The starting design was a 64-residue minibinder of two helices. Its target was a bacterial protein annotated as containing a putative restriction endonuclease domain. The binder's first helix made most of the contacts, lying across strands, loops and a helix near the target's N-terminus, while the second touched one strand and the adjoining loop.

Target sequence: MITVEPITLNLKSVNLSDEQFYQLCHNNDDWRIEQNAEGELIIMPPIGAISGNRKSDLNGFVWLWNRQTKLGKVFSSSTIFTLPKRGKRSPDVAWIANERWEALPLEEQEKIARICPDFVIELRSRTDSLSQLQAKMQEYLDSGLRLGWLIDPISQQVAIYRQNQEVEIVSLPTTLSGESVLPGFTLELPIF

Starting design: NEESEDRREDYYIRKFVKLLKEILELVAENFEENGDGDEEGKLDFIEVLLQFHRTLRRIIRRSR

Here is the predicted structure of the unmutated complex.
Amino acid sequence: MITVEPITLNLKSVNLSDEQFYQLCHNNDDWRIEQNAEGELIIMPPIGAISGNRKSDLNGFVWLWNRQTKLGKVFSSSTIFTLPKRGKRSPDVAWIANERWEALPLEEQEKIARICPDFVIELRSRTDSLSQLQAKMQEYLDSGLRLGWLIDPISQQVAIYRQNQEVEIVSLPTTLSGESVLPGFTLELPIF
Amino acid sequence: NEESEDRREDYYIRKFVKLLKEILELVAENFEENGDGDEEGKLDFIEVLLQFHRTLRRIIRRSR
């Protein structure tokens, strides 16, 4: 059986264009493909059904809040964002304020946007490395993320990432707040 | 069952080989567009090729 762990390929010396990366992902949609800030290509197998359900629910809650407030755009895990360094990342849930989204060229809106979301959620699946997800969250912070949640069913914790603050760890069950980034948004998380 | 597992593994191996082949083609294309580059670039390209070779050998061995 092919490994369930991510496969990392060192492409630090090779700078794939956004178009090359987009086409690679499009032609190989059986795989979840990302690139980190250092230029390493990370190849991940499909997620399990329980993680798929959880990610869908999380996206739905943020989407419903945004439908009512109309303050931005919500994006699913199939969306690739190019970050200011070399990162090309697909958050499980992403939200971008309208003014930032509307400022992007139409070409970027239609393919790969060169923008870091204002808000992300990452849900740790059974095959995900915690340290790799923590590095991913730090990359988002370094790229301008305002608020991020790393939800970890394995340790029954959520790590909350904010600009210029230490990471806050809370235990499940909990109620998370969108704070000033998603005003009025709350999310009740059970133990998993 | 064992027969279904073998067919799924063959399918995933073929998909993974396809992915690695496409990555290698992109790497080669980018190297050709930059010409021979400097000495560091040549060493880096060779290292990518060796990494792909090792990765393919590992996947093929596990399929046996």

Every structure and every effect on binding described here was predicted by computation, not measured.

## Variant 1: D44L

D44, on the binder's second helix, rested against target S13. With leucine there, the design was predicted to bind about as well as the start, which was kept. L44 touched target V14 instead, while binder V48 left target L11, so one hydrophobic contact may simply have replaced another.

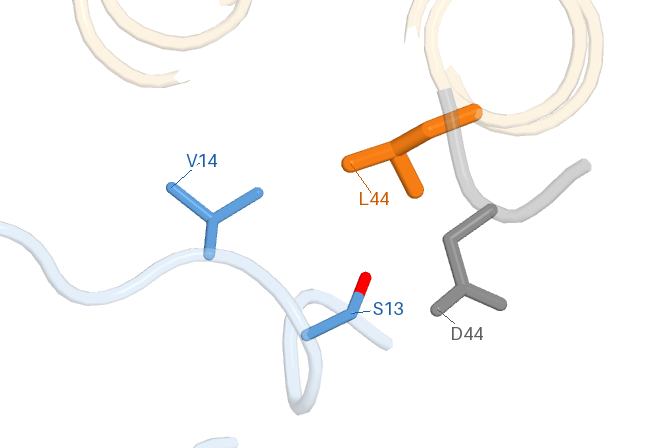
D44L near target S13 and V14, with the old binder laid onto the new pose, the old side chain gray, the new one orange and target residues blue. The close-ups each come from a single predicted structure, whose polar contacts are dashed; some don't hold up in repeat predictions, and the text doesn't count them.

## Variant 2: E9R and L19I

Binder E9 hydrogen-bonded to the backbone of target M1, and L19 sat among target L24, N28, W31, I33 and I43. Substituting both left predicted binding much the same, and the pair was dropped. R9 only grazed target I2, while I19 kept N28, W31 and I43. The effects of the two substitutions could not be separated.

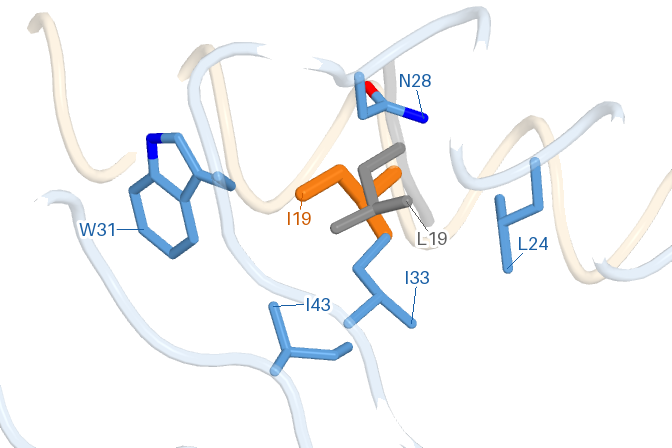
L19I among target L24, N28, W31, I33 and I43.

## Variant 3: Y11F

Y11F removed the hydroxyl from a binder tyrosine that just brushed target D30. Predicted binding hardly moved, so tyrosine stayed. F11 had no lasting contact with the target, suggesting a peripheral position.

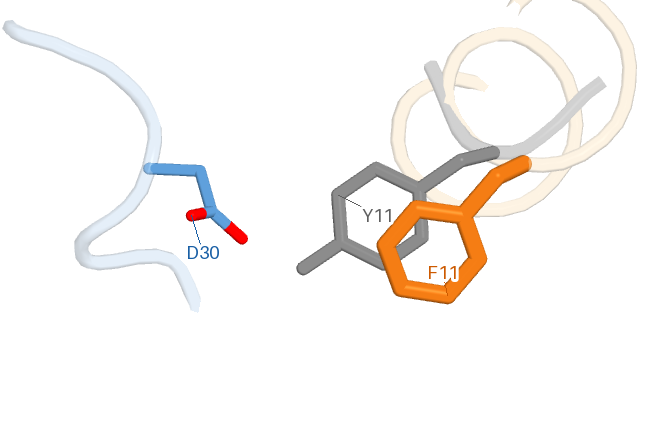
Y11F beside target D30.

## Variant 4: E22L and I23W

Binder E22 lay against target L24 and hydrogen-bonded to N27 and N28, while its neighbour I23 touched target L24 and L41. The double variant was predicted to bind far worse and was discarded. No reliable pose emerged, so contacts could not explain the result. The lost charge, the bulky tryptophan or both may have been responsible.

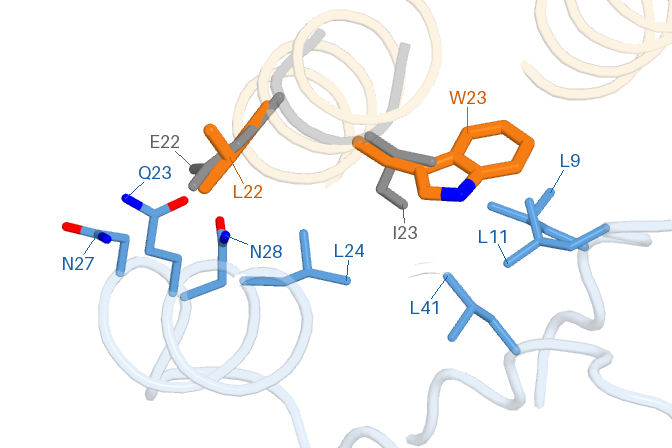
E22L and I23W with target L9, L11, Q23, L24, N27, N28 and L41.

## Variant 5: L26Y

Binder L26 nestled against target L16, Q20 and L24. The tyrosine variant was predicted to bind better and became the best design so far. Y26 kept the same partners, and on the second helix T55 and I59 reached target L9 and I7, respectively. The larger ring probably filled this partly polar patch more fully, and may have helped seat the other helix.

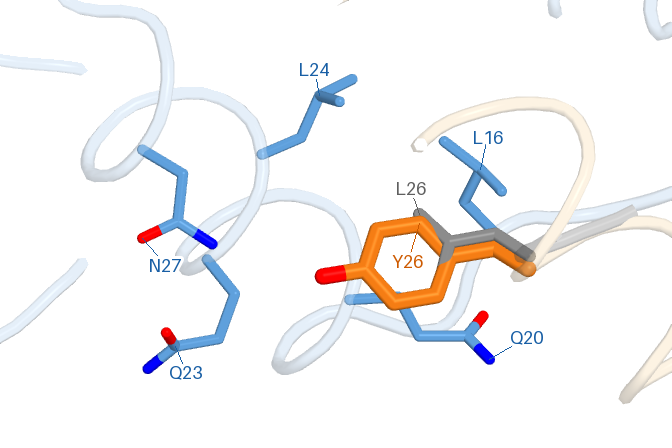
L26Y with target L16, Q20, Q23, L24 and N27.

## Variant 6: N1S

N1S altered the binder's first residue, which had no steady partner on the target. It made no real difference to predicted binding and was not kept. Serine found no partner either, as might be expected at a loose chain end.

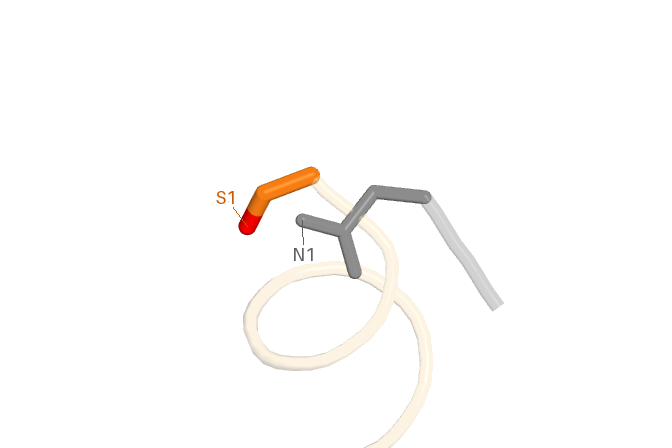
N1S, with no target residue close enough to draw.

## Variant 7: K15Q

Binder K15 formed a salt bridge with target D30. A design with neutral glutamine was expected to bind about equally well, and lysine remained. Q15 leaned on target W31 instead. That contact may have compensated, or the bridge may have been worth little, as is common where water competes for the charges.

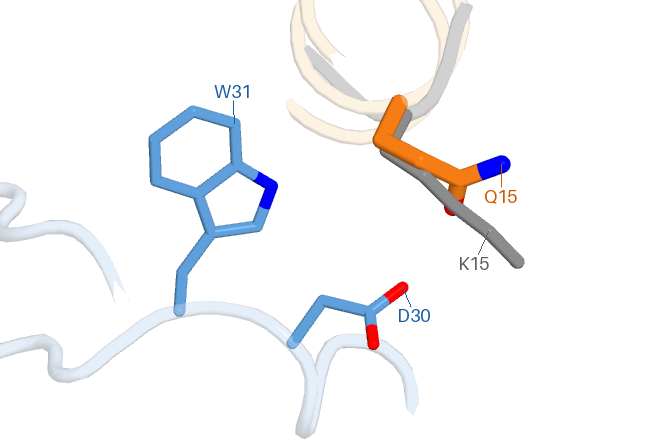
K15Q near target D30 and W31.

## Variant 8: L19I

L19I returned, this time alone and in the design carrying Y26, where binder L19 touched target L24, N28, W31 and I43. Predicted binding improved, making this the best design so far. I19 kept all those partners but L24. Farther along the binder, E9 met target I2, and Y12 and F16 met target V4, although some other contacts lapsed. Isoleucine branches closer to the backbone, which may have shifted the helix favourably. Either E9R or the absence of Y26 could have hidden this benefit earlier.

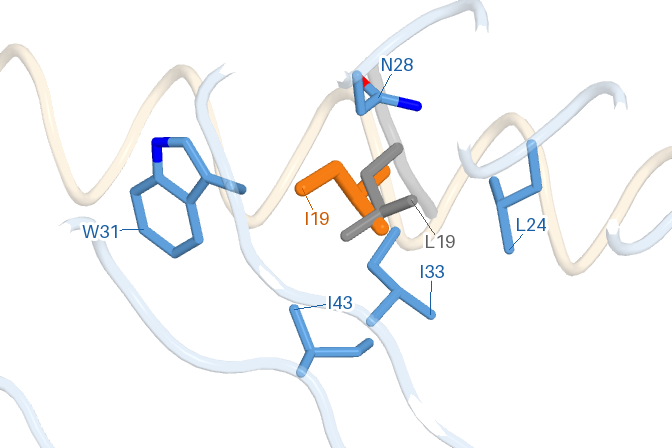
L19I surrounded by target L24, N28, W31, I33 and I43.

## Variant 9: E5L

Binder E5 lay against target M1. Swapping it for leucine left predicted binding essentially level, and the substitution was set aside. L5 made no stable contact, which suggested that touching the tip of the target chain mattered little.

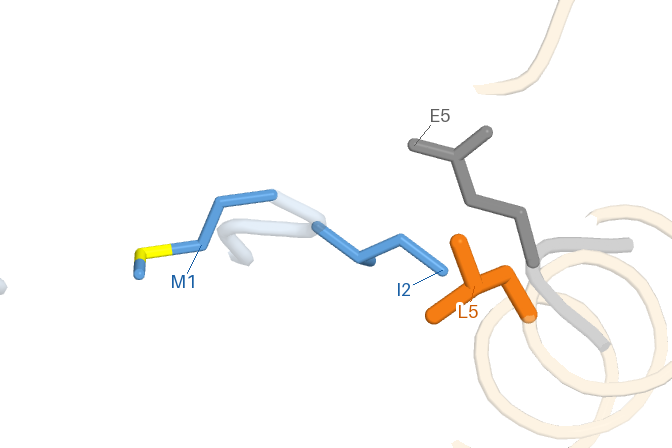
E5L near target M1 and I2.

## Variant 10: E22L

Here E22L came alone, replacing the binder glutamate that touched target L24 and hydrogen-bonded to N27 and N28. The variant was predicted to bind far worse, so E22 stayed. Leucine still touched L24, but its side chain could form no hydrogen bonds, and binder K18 also lost its bond to target N28. Hydrophobic contact apparently could not replace the polar network around N28.

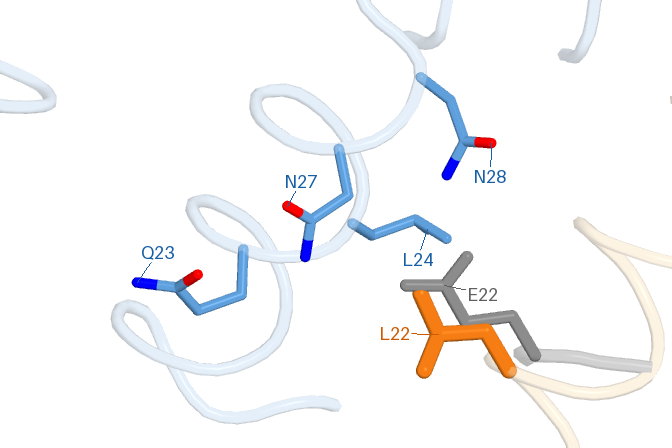
E22L facing target Q23, L24, N27 and N28.

## Variant 11: E47D

On the binder's second helix, E47 lay along target K12 and formed a salt bridge with it. Shortening it to aspartate worsened predicted binding, and glutamate was retained. D47 had no steady contact, and binder V48 also lost K12. Since the charge was unchanged, the likely problem was reach.

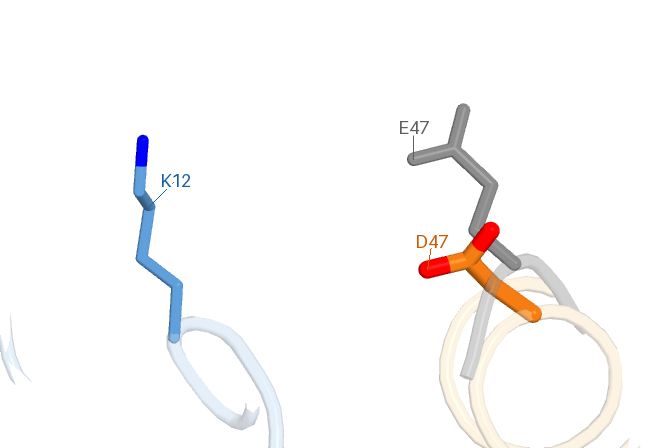
E47D beside target K12.

## Variant 12: F16E and D44E

Binder F16 touched target V4, I7, W31 and I43, while binder D44 now lay against target K12 and hydrogen-bonded to S13. With glutamate at both positions, the variant was predicted to bind better, and it became the best design so far. E16 kept I7 and W31, and E44 kept K12 and a bond to S13. Binder I19, L20 and I23 gained target L24, I7 and L9, respectively, as a few other contacts disappeared. The first helix may have settled more snugly, but neither substitution could be credited alone.

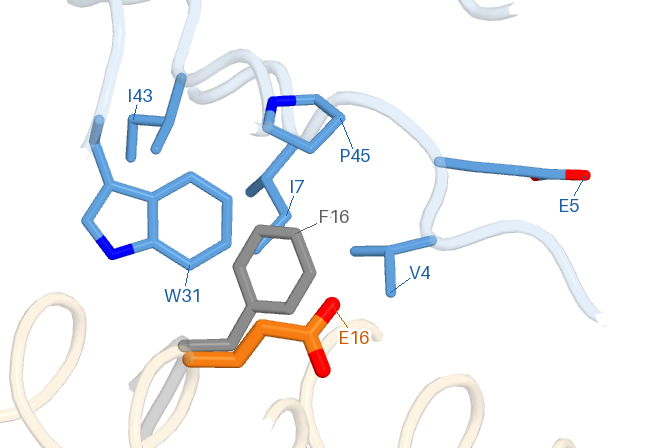
F16E with target V4, E5, I7, W31, I43 and P45.

## Variant 13: E22Q

E22Q preserved the size but removed the charge of the binder residue bonded to target N27 and N28. The resulting design was predicted to bind worse and was not adopted. Q22 still touched target L24 and bonded to N28, but it lost N27, and binder K18 again let go of N28. The negative charge may have held K18, one helical turn away, in position.

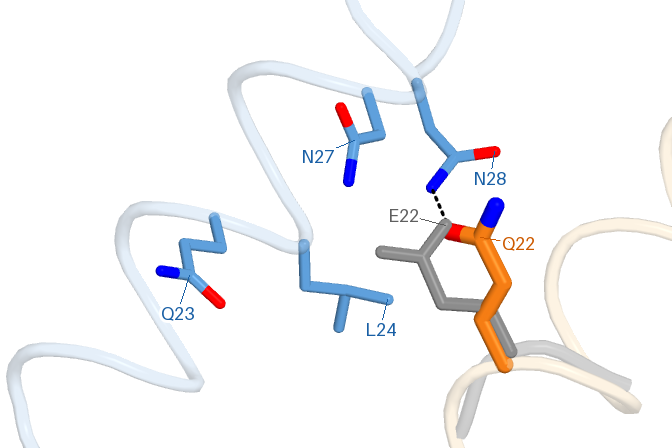
E22Q facing target Q23, L24, N27 and N28.

## Variant 14: K15Q

K15Q came up again, with binder K15 now both bridging to target D30 and touching W31. Once more predicted binding was about the same, and lysine stayed. Q15 kept only W31, supporting the idea that this salt bridge was dispensable.

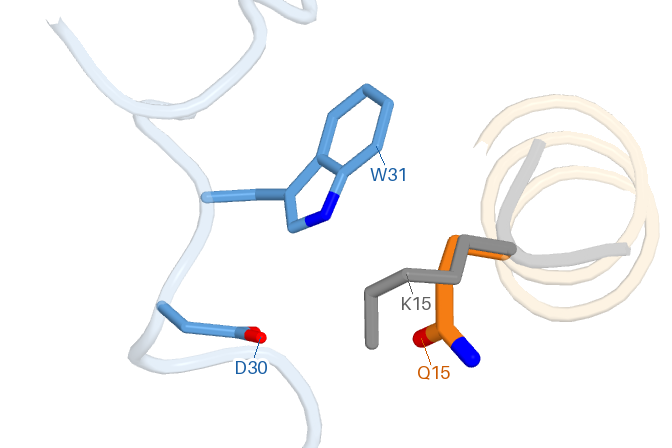
K15Q beside target D30 and W31.

## Variant 15: N30Y

Binder N30 hydrogen-bonded to target Q20 and to the backbone of V14 and N15. Tyrosine in its place gave worse predicted binding, so asparagine remained. Y30 rested on V14 and N15 but made none of those bonds. A small amide that both donates and accepts hydrogen bonds probably suited this loop better than a large ring.

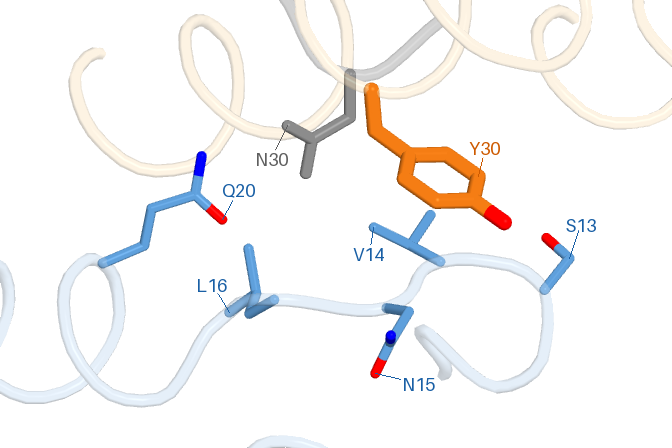
N30Y with target S13, V14, N15, L16 and Q20.

## Variant 16: E22D

E22D kept the charge but shortened the binder side chain that reached target L24, N27 and N28. This variant was predicted to bind on a par with the best design so far and did not replace it. D22 retained only the bond to N28, and binder K18 kept its own. Charge and bonding to N28 thus seemed more important here than contact with L24 or N27.

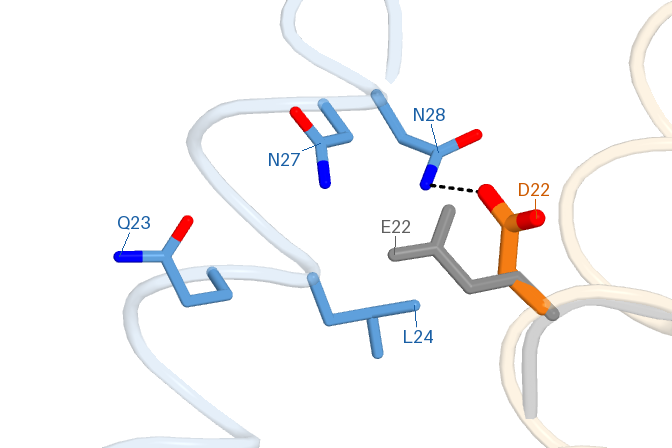
E22D near target Q23, L24, N27 and N28.

## Variant 17: E22A

E22A cut the same binder glutamate, with its contacts to target L24, N27 and N28, back to a methyl group. Predicted binding fell sharply, and the substitution was rejected. A22 scarcely reached L24 and N28, and the bond from binder K18 to target N28 vanished. That bond had been lost with every uncharged single substitution here, consistent with a carboxylate organising the site.

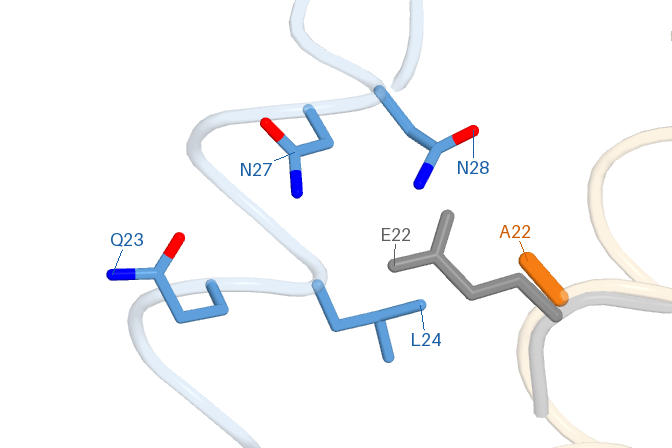
E22A near target Q23, L24, N27 and N28.

## The final design and what the target wants

The best design overall was variant 12, which carried F16E, L19I, L26Y and D44E. It was predicted to bind far better than the start, and its interface was modelled with confidence.

Final design: NEESEDRREDYYIRKEVKILKEILEYVAENFEENGDGDEEGKLEFIEVLLQFHRTLRRIIRRSR

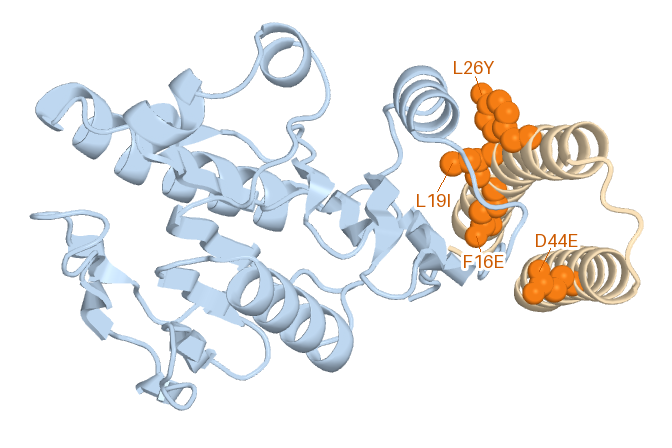
The whole final complex, with the target pale blue, the binder pale orange and the side chains that differ from the start as orange spheres.

The predictions favoured a hydrophobic stripe along the binder's first helix. I19 sat against target L24, W31, I33 and I43, I23 against L9, L11, L24 and L41, Y26 against L16, Q20 and L24, and V27 against L11 and V14. Isoleucine at 19 and tyrosine at 26 each helped as single substitutions, whereas the glutamates at 16 and 44 were supported only as a pair. From the second helix, V48, F52 and T55 covered target L11, L9 and I7, though these positions were never varied.

Around that stripe, the predictions favoured specific polar side chains on the binder: an acid at 22, working with K18 at target N28, asparagine at 30 for the backbone of target V14 and N15, and a glutamate at 47 long enough to reach target K12. Binder positions 1, 5, 11 and 15 tolerated the substitutions tried. The changes to avoid, by these predictions, were shortening E47, putting a bulky ring at 30 and, above all, replacing the acid at 22 with a nonpolar side chain.